# Nanobody design against a DinB-like protein from Arcticibacter

Target, a DinB-like domain-containing protein from Arcticibacter (possibly one domain of it): MEKTFYTIKITRENFLKLISDLSIESLNEIPAGFKNNIIWNLGHIIASQQIICYEFTGNTPLIESQQISNYRNGTKPENFINSDELEVMKSNLLSTIDRTEIDLRNDLFEAFKPKLLQFGLKLENVKDAINYVPIHDAIHLGYSLALKRMINH

Starting binder, a nanobody (VHH) of 121 residues: QVQLQESGGGLVQAGGSLRLSCAASGRTDGVRIMGWYRQAPGKERELVATILDTGIIDYADSVRGRFTIARDNAKNTVYLQMNSLNPEDTAVYYCNADRFEGFDGIGNEYWGQGTQVTVSS

Co-folded model of the target and the binder:
């Protein structure tokens, strides 16, 4: 799993680079034709990883339940996110992955609820879920690049 | 926001067949995965079969070759044809659906109330 965790962290560091030259106002903007913003995509990849690694194994997520409720599939930006809130999210982006790697090594993930994803990929164990994380992160990184292009347009 | 209604359960002798149905109603746009789970007394709920709106199917090993899942996308209904039933298939069978917003691998899960299947020896 070391390469998978390395890939996740690199992708998430690139997400941090993407946002590093944008103002908090730009990060909250929903451009014409879009239903969310860059901050939502940041929160969404954090929440989704916690769902498939922790909730699907019967474990308590590392983030507040409200953060999962605010950012899971089917949600949208409801409130302006300030710089302090953004810094917490940026910290969680990497720390949750580091802690997931520790929790995997410590055999925290003893059970897994098998899941068929909408794209036809079956997750049968937590290692399958972890292998999906970089795919999901890359989808939302690409989406956020598109959002950034519209903001800079 | 999605409601699932199962039907078709009942009592059947070993070697027999049953066909379960589950109709989805409510906010069914975005219901792309439907399927069946079962829970025997004293056991954990386990996957039986799932089907995507594209026709991709997944079966548990214990039912492969005996059960067939099918889906009518126009009616938002999923069916489970259960053949060669044995007493170990006795369980409450639950319809399950995942609803998605947009292009994402993980959505939100909905469950039916369950229908009893009892297989006598």
């Amino acid at each position: 799993m070391e390469k998978t965790f390395y890939t996740i962290k690199i992708t998430r560091e690139n997400f941090l680079k993407l946002i590093s030259d944008l103002s908090i106002e730009s990060l909250n903007e929903i451009p014409a034709g879009f239903k969310n913003n860059i901050i939502w995509n940041l929160g969404h990849i954090i929440a989704s990883q916690q769902i498939i690694c922790y909730e699907f194994t019967g474990n308590t997520p590392l983030i507040e339940s409200q953060q999962i409720s605010n950012y899971r599939n089917g949600t949208k930006p409801e409130n302006f996110i300030n710089s302090d809130e953004l810094e917490v999210m940026k910290s969680n982006l990497l720390s949750t992955i580091d802690r997931t790697e520790i929790d995997l090594r410590n055999d925290l993930f003893e059970a897994f609820k098998p899941k068929l994803l909408q794209f036809g990929l079956k997750l049968e164990n937590v290692k399958d879920a972890i292998n999906y994380v970089p795919i999901h992160d890359a989808i939302h990184l690409g989406y956020s690049l598109a959002l950034k292009r519209m903001i800079n347009h | 926001q999605v409601q699932l209604q199962e039907s078709g359960g009942g009592l059947v002798q070993a070697g027999g067949s049953l066909r379960l149905s589950c109709a989805a109603s409510g906010r069914t746009d975005g219901v792309r995965i439907m399927g069946w789970y079962r829970q025997a007394p004293g056991k954990e709920r386990e996957l039986v079969a799932t089907i995507l709106d594209t026709g991709i199917i997944d079966y548990a090993d214990s039912v492969r070759g005996r059960f067939t899942i099918a889906r009518d996308n126009a009616k938002n209904t999923v069916y489970l044809q259960m053949n060669s039933l044995n007493p170990e298939d006795t369980a409450v069978y639950y319809c399950n659906a995942d609803r998605f917003e947009g292009f994402d691998g993980i959505g939100n899960e909905y469950w039916g109330q369950g229908t009893q299947v009892t297989v006598s020896s």

Residues are numbered sequentially along each chain, without an antibody numbering scheme. All structures and binding effects here are computed, and only experiments could confirm them.

The site on the target has a helical face that mixes nonpolar residues (Ile51, Ile52, Phe56, Ile139) with more polar ones (His44, Ser48, Tyr132, His136, His140). It also takes in a loop from Arg72 to Gly74 and a stretch of strand and loop from Lys113 to Glu124. In the starting model, the binder's CDR1 and CDR2 lie against that stretch, while CDR3 also reaches the loop and the helices. Each round makes one or more swaps in the current lead, which at first is the starting binder.

Round 1. The binder takes leucine in place of Thr50 and asparagine in place of Leu52, both in CDR2. The modelled interaction gets stronger, and this design becomes the current lead. Thr50 only grazes the target's Leu116, whereas the longer leucine packs against both Lys115 and Leu116. Asn52 trades the old leucine's packing on target Leu116 and Gln118 for a hydrogen bond to the Gln118 backbone. Nearby, binder Ile57 gains a backbone hydrogen bond to target Lys122, while binder Asp58 loses its salt bridge to that lysine. Either swap could contribute, and this round cannot separate them.

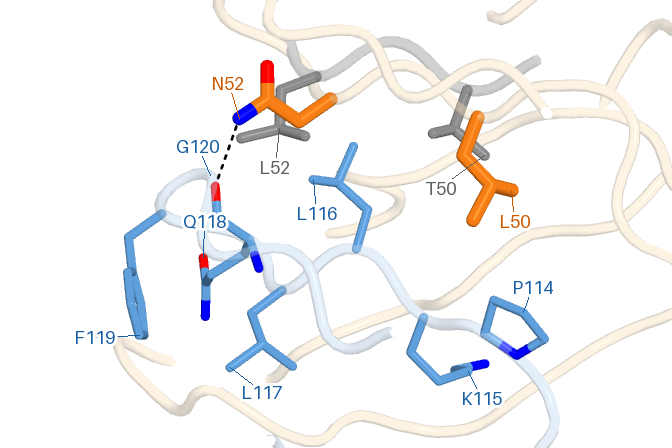
Leucine in place of Thr50 and asparagine in place of Leu52, with old side chains in gray, new ones in orange and target residues Pro114 to Gly120 in blue. The close-ups each come from a single predicted structure, whose polar contacts are dashed; a bond that most other predictions lack is treated as absent in the text.

Round 2. Leucine goes in place of Phe100 in CDR3. The result is a predicted gain, and the swap is carried forward. The phenylalanine rests on the target's Gln118, while the leucine makes only faint contact with Gln118 and Asn73. Binder Asp104 now packs against target Asn73, and its backbone takes over a hydrogen bond to target Tyr132 from binder Gly105. Since position 100 itself touches less, the benefit may come from how the rest of the loop settles.

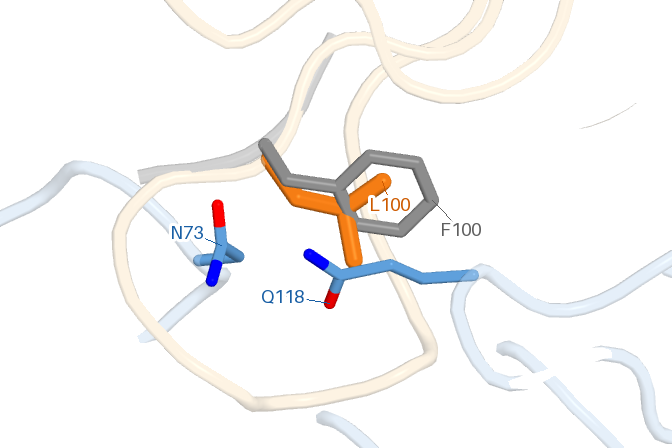
Leucine in place of Phe100, beside target Asn73 and Gln118.

Round 3. With tyrosine in place of Asp104 in CDR3, the design scores below the current lead and is set aside. The aspartate hydrogen-bonds to the target's His44, Asn73, His136 and His140. Tyrosine gives up these bonds and packs against target Phe119 and Ile139. A compact carboxylate suits a cluster of histidine and amide donors, and the new nonpolar contact apparently does not make up for leaving them.

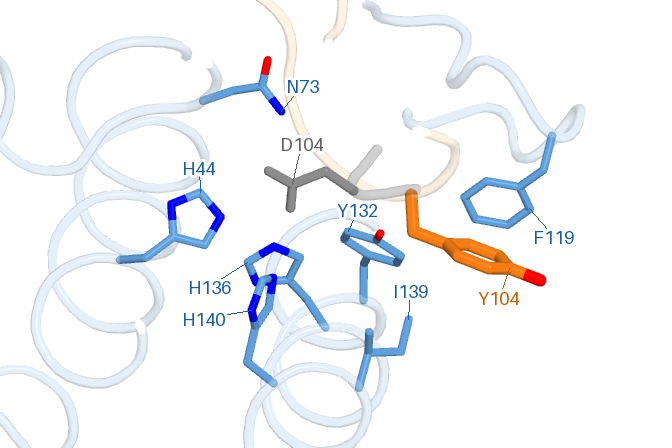
Tyrosine in place of Asp104, with target His44, Asn73, Phe119, His136, Ile139 and His140.

Round 4. This variant has glutamate in place of Asp58 in CDR2 and threonine in place of Asp104. It shows a large predicted loss, so neither swap is kept. Glu58 forms a salt bridge with the target's Lys122 but, like the aspartate, sits near the negative charge of target Glu124. Thr104 touches target Phe119 and hydrogen-bonds to Tyr132, losing the bonds to the histidines and Asn73. Round 3 makes position 104 the likelier cause, though the swaps are not tested apart.

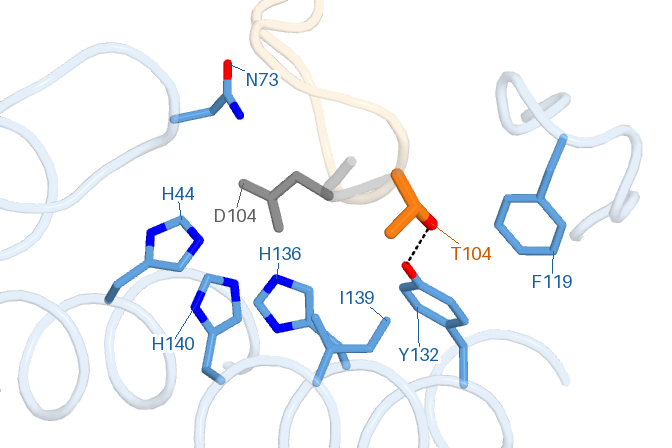
Threonine in place of Asp104, with target His44, Asn73, Phe119, Tyr132, His136 and His140.

Round 5. The swaps are leucine in place of Asn52, aspartate in place of Phe103, phenylalanine in place of Asp104 and aspartate in place of Asn108. By the score, the variant is far inferior to the current lead, which stands. The model cannot place it reliably, so its contacts are unknown. The swaps remove the side chains that hydrogen-bond to the target's Gln118 backbone, histidine cluster and Arg72 loop, and put a charge where binder Phe103 meets target Phe119 and Ile139. No single one can be blamed.

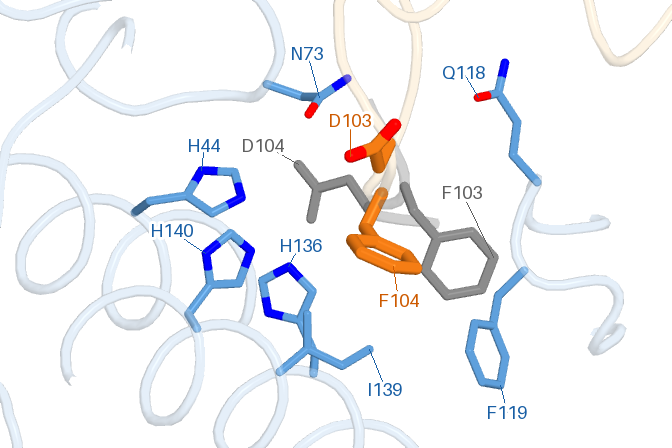
Phenylalanine in place of Asp104 and aspartate in place of Phe103, with target His44, Asn73, Phe119, His136, Ile139 and His140.

Round 6. Tyrosine is put in place of Asp58. This design scores above the current lead and replaces it. The aspartate touches the target's Lys122 without forming a salt bridge, and lies close to the like charge of Glu124. Tyrosine spreads its ring over target Pro114, Lys115 and Lys122. Proline rings and the carbon chains of lysines are good partners for an aromatic face, so added packing and relief of repulsion probably both help.

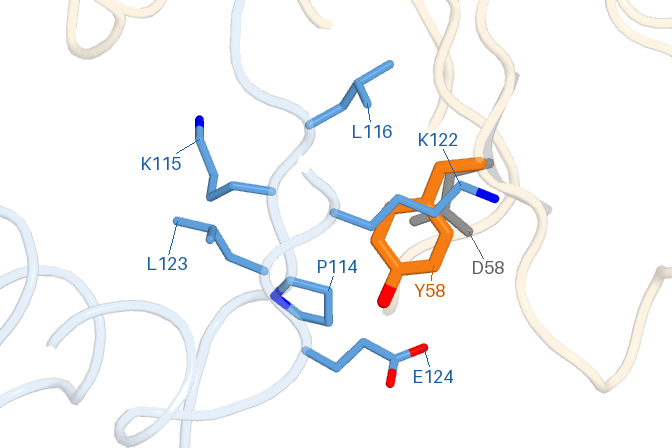
Tyrosine in place of Asp58, with target Pro114, Lys115, Lys122 and Glu124.

Round 7. The binder receives phenylalanine in place of Asn52. The modelled interaction gets much weaker, and asparagine stays. No trustworthy binding arrangement emerges for this variant. A phenyl ring cannot supply the hydrogen bond to the target's Gln118 backbone, and it may also be too bulky here.

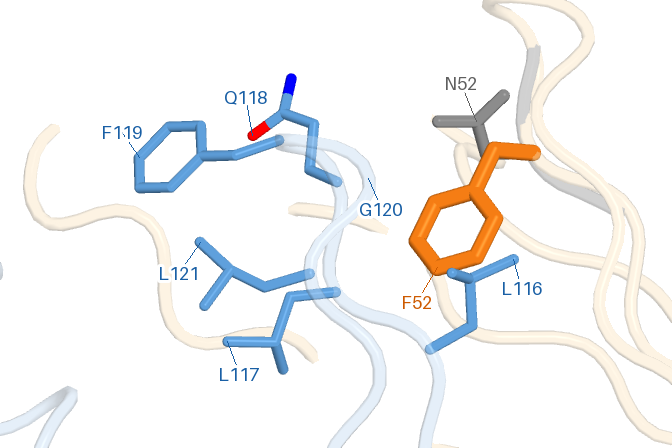
Phenylalanine in place of Asn52, with the variant laid onto the earlier design's pose beside target Leu116 to Leu121.

Round 8. Lysine stands in place of Arg32 in CDR1. The score is essentially unchanged, and the current lead keeps its arginine. Both long, positive side chains lie against the target's Gln118, which suggests that this contact does not need arginine's guanidinium group.

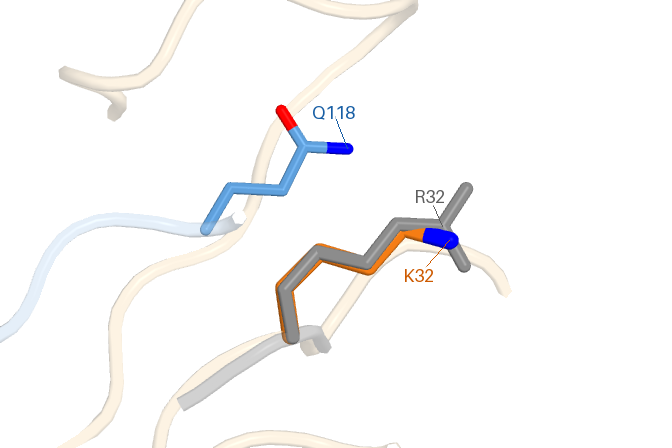
Lysine in place of Arg32, beside target Gln118.

Round 9. Threonine returns in place of Leu50. The predicted loss is large, and leucine is retained. The shorter side chain loses the packing on the target's Lys115 and hardly reaches Leu116. Binder Ile33 also loses contact with target Leu116, and binder Tyr58 with target Lys115. This isolates one of the round 1 swaps and suggests that Leu50 supports a shared nonpolar patch against the strand.

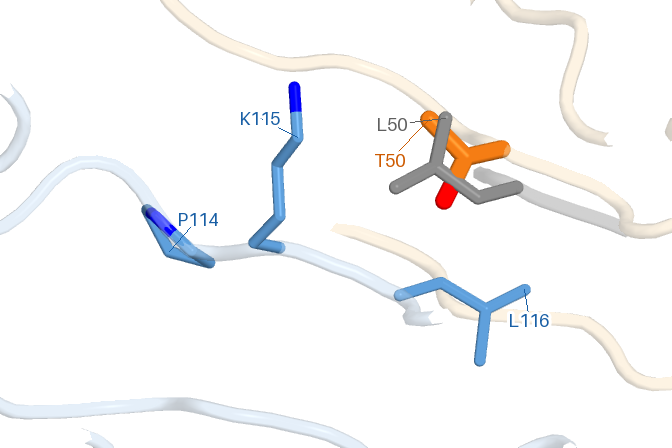
Threonine in place of Leu50, with target Pro114, Lys115 and Leu116.

Round 10. Phenylalanine returns in place of Leu100. The variant is inferior by the score, so leucine remains. The ring again packs on the target's Gln118, but binder Asp104 loses its hydrogen bond to target His140 and its backbone bond to Tyr132. Although the backbones of binder Gly102 and Gly105 gain bonds, the outcome agrees with round 2: the smaller residue seems to suit the arrangement of CDR3 better.

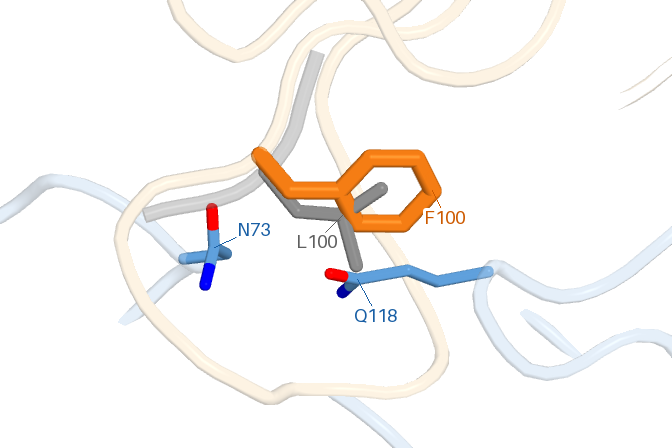
Phenylalanine in place of Leu100, beside target Asn73 and Gln118.

Round 11. The design takes threonine in place of Ile57 in CDR2 and phenylalanine in place of Gly105 in CDR3. It scores about level with the current lead and is not adopted. Position 57 keeps its bond to the target's Lys122, which is made through the backbone. Where glycine only brushes the target, Phe105 packs against Ser48, Ile52, Leu117, Tyr132 and His136. Meanwhile binder Ile33 loses contact with target Leu117 and Gln118, and binder Tyr37 loses a hydrogen bond to the target's Pro114 backbone. These losses may offset the new packing.

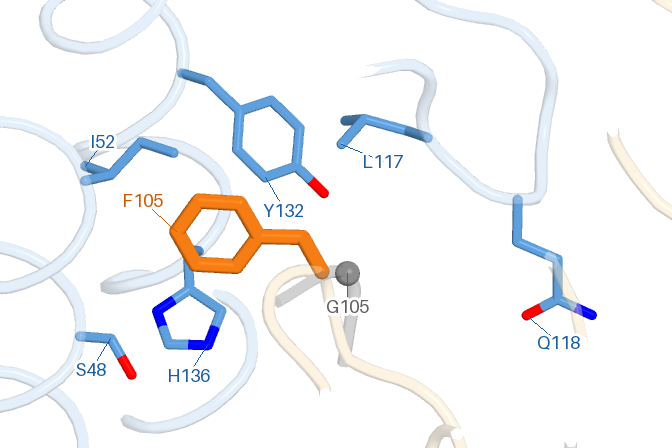
Phenylalanine in place of Gly105, with target Ser48, Ile52, Leu117, Tyr132 and His136.

Round 12. Isoleucine goes in place of Asn52. It scores far below the current lead and is dropped. Isoleucine packs on the target's Leu116 and Gln118 but cannot hydrogen-bond to the Gln118 backbone. Binder Ile57 loses its backbone bond to target Lys122, and binder Ile33 and Leu50 each lose some packing. Together with round 7, this suggests that the asparagine's hydrogen bond helps position CDR2.

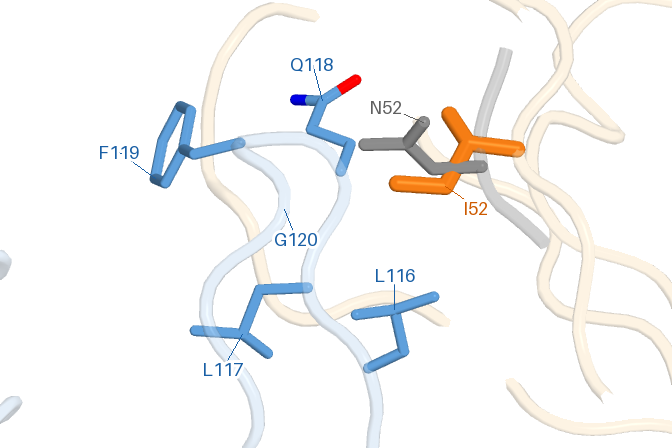
Isoleucine in place of Asn52, with target Leu116 to Gly120.

Round 13. This variant carries leucine in place of Ile57 and tryptophan in place of Tyr58. The modelled interaction gets weaker, and the current lead stands. Leu57 preserves the backbone bond to the target's Lys122. Trp58 still covers target Pro114 and Lys122, and trades contact with Lys115 for packing and a hydrogen bond with Glu124. The contacts do not clearly explain the loss, and either swap could be responsible.

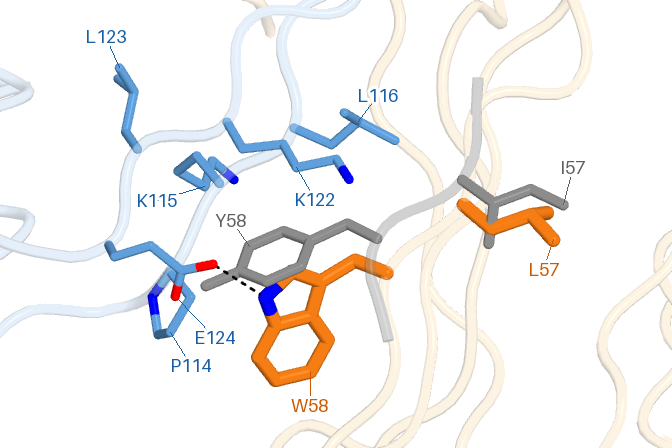
Tryptophan in place of Tyr58 and leucine in place of Ile57, with target Pro114, Lys115, Lys122 and Glu124.

Round 14. The swaps are serine in place of Ile56, tyrosine in place of Asp104, tryptophan in place of Asn108 and lysine in place of Glu109. A large predicted loss follows, and none is carried forward. The variant's placement is too uncertain to read contacts from. In the current lead, binder Ile56 packs on target Gly120, Asp104 and Asn108 supply hydrogen bonds, and Glu109 forms salt bridges with target Lys113 and Lys115. A lysine at 109 would be expected to repel those lysines, but only Tyr104 has been tried alone.

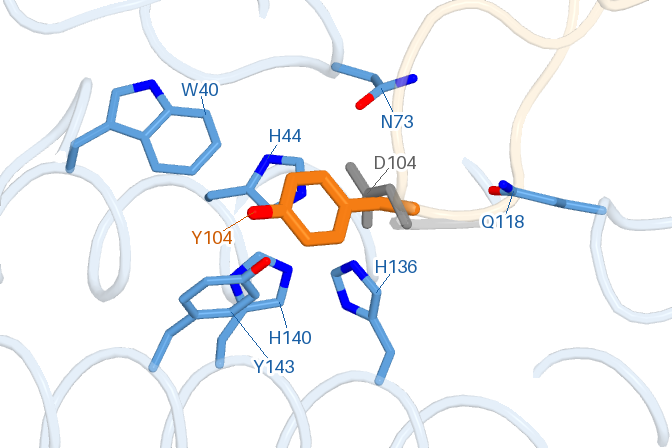
Tyrosine in place of Asp104, with target Trp40, His44, Asn73, His136, His140 and Tyr143.

Round 15. Serine is put in place of Gly102 in CDR3. The design is far inferior by the score, and glycine stays. Neither residue makes much contact with the target. With serine, however, binder Asp104 stops packing on target Asn73, and binder Gly107 loses a backbone hydrogen bond to target Arg72. Glycine may allow a backbone shape that serine disfavors, though the contacts alone do not account for so large an effect.

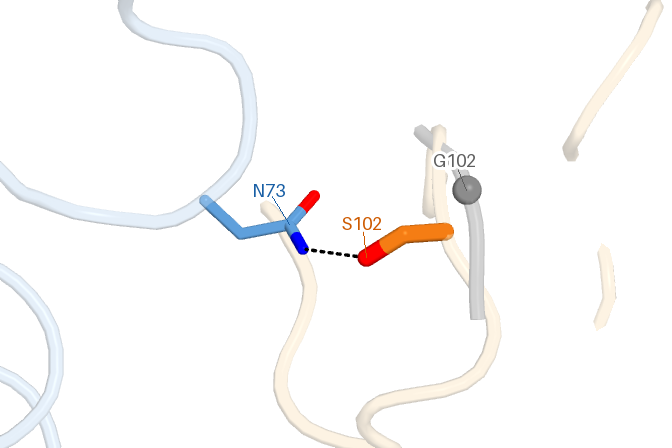
Serine in place of Gly102, beside target Asn73.

Round 16. The binder takes lysine in place of Arg32, glutamate in place of Asp98, phenylalanine in place of Gly105 and leucine in place of Ile106. This combination scores above the current lead and takes over. Lys32 keeps the contact with the target's Gln118, and Glu98 in CDR3 keeps the salt bridge to target Lys115. Phe105 packs against the same target residues as in round 11. Leu106 retains target Ser48 and Ile52, leaves Tyr132, reaches Ile51 and Phe56, and forms a backbone hydrogen bond to Arg72. Phe105 and Leu106 may cover the helical face better as a pair, but no variant isolates the source of the gain.

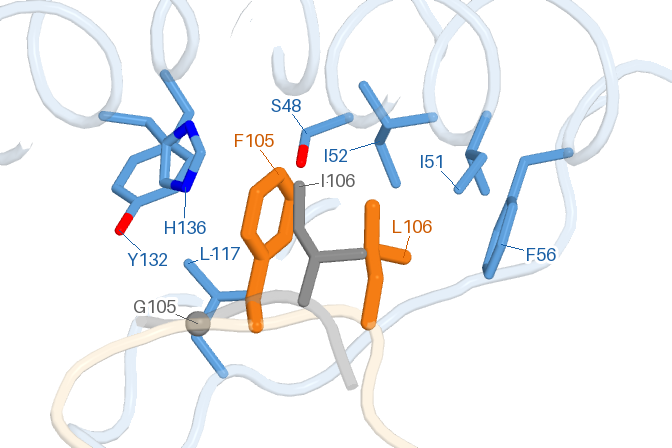
Leucine in place of Ile106 and phenylalanine in place of Gly105, with target Ser48, Ile51, Ile52, Phe56, Leu117, Tyr132 and His136.

The best design overall is that of round 16, which combines the swaps of rounds 1, 2, 6 and 16. It scores far above the starting binder, and its interface is predicted with confidence.

Final sequence: QVQLQESGGGLVQAGGSLRLSCAASGRTDGVKIMGWYRQAPGKERELVALINDTGIIYYADSVRGRFTIARDNAKNTVYLQMNSLNPEDTAVYYCNAERLEGFDFLGNEYWGQGTQVTVSS

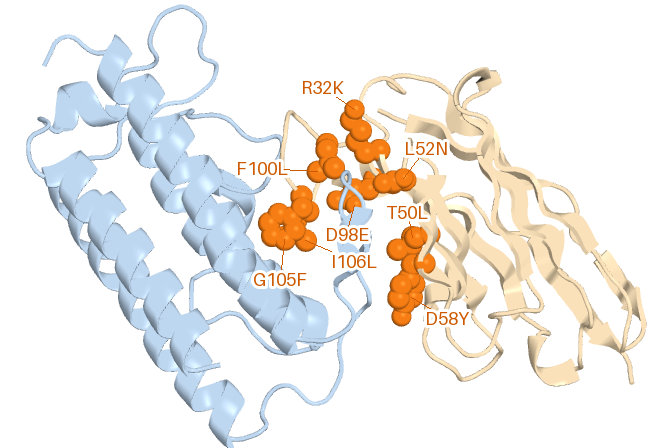
The whole final complex, with the target in pale blue, the binder in pale orange and the side chains that differ from the start as orange spheres.

Along the target's strand, the predictions favor leucine at binder position 50 against Leu116, asparagine at 52 to bond with the Gln118 backbone, and tyrosine at 58 over Pro114 and Lys122. In CDR3 they favor aspartate at 104 for the target's histidines and Asn73, with leucine at 100 and glycine at 102, which probably shape the loop. The best model also has acidic residues at 98 and 109 facing target Lys115 and Lys113, and nonpolar ones at 103, 105 and 106 against the helical face, though these are not tested singly. Position 32 accepts arginine or lysine. The predictions argue against shrinking Leu50 to threonine, putting a nonpolar side chain at 52, returning aspartate to 58 or phenylalanine to 100, giving Gly102 even a serine's side chain, and trading the hydrogen bonds of Asp104 for packing.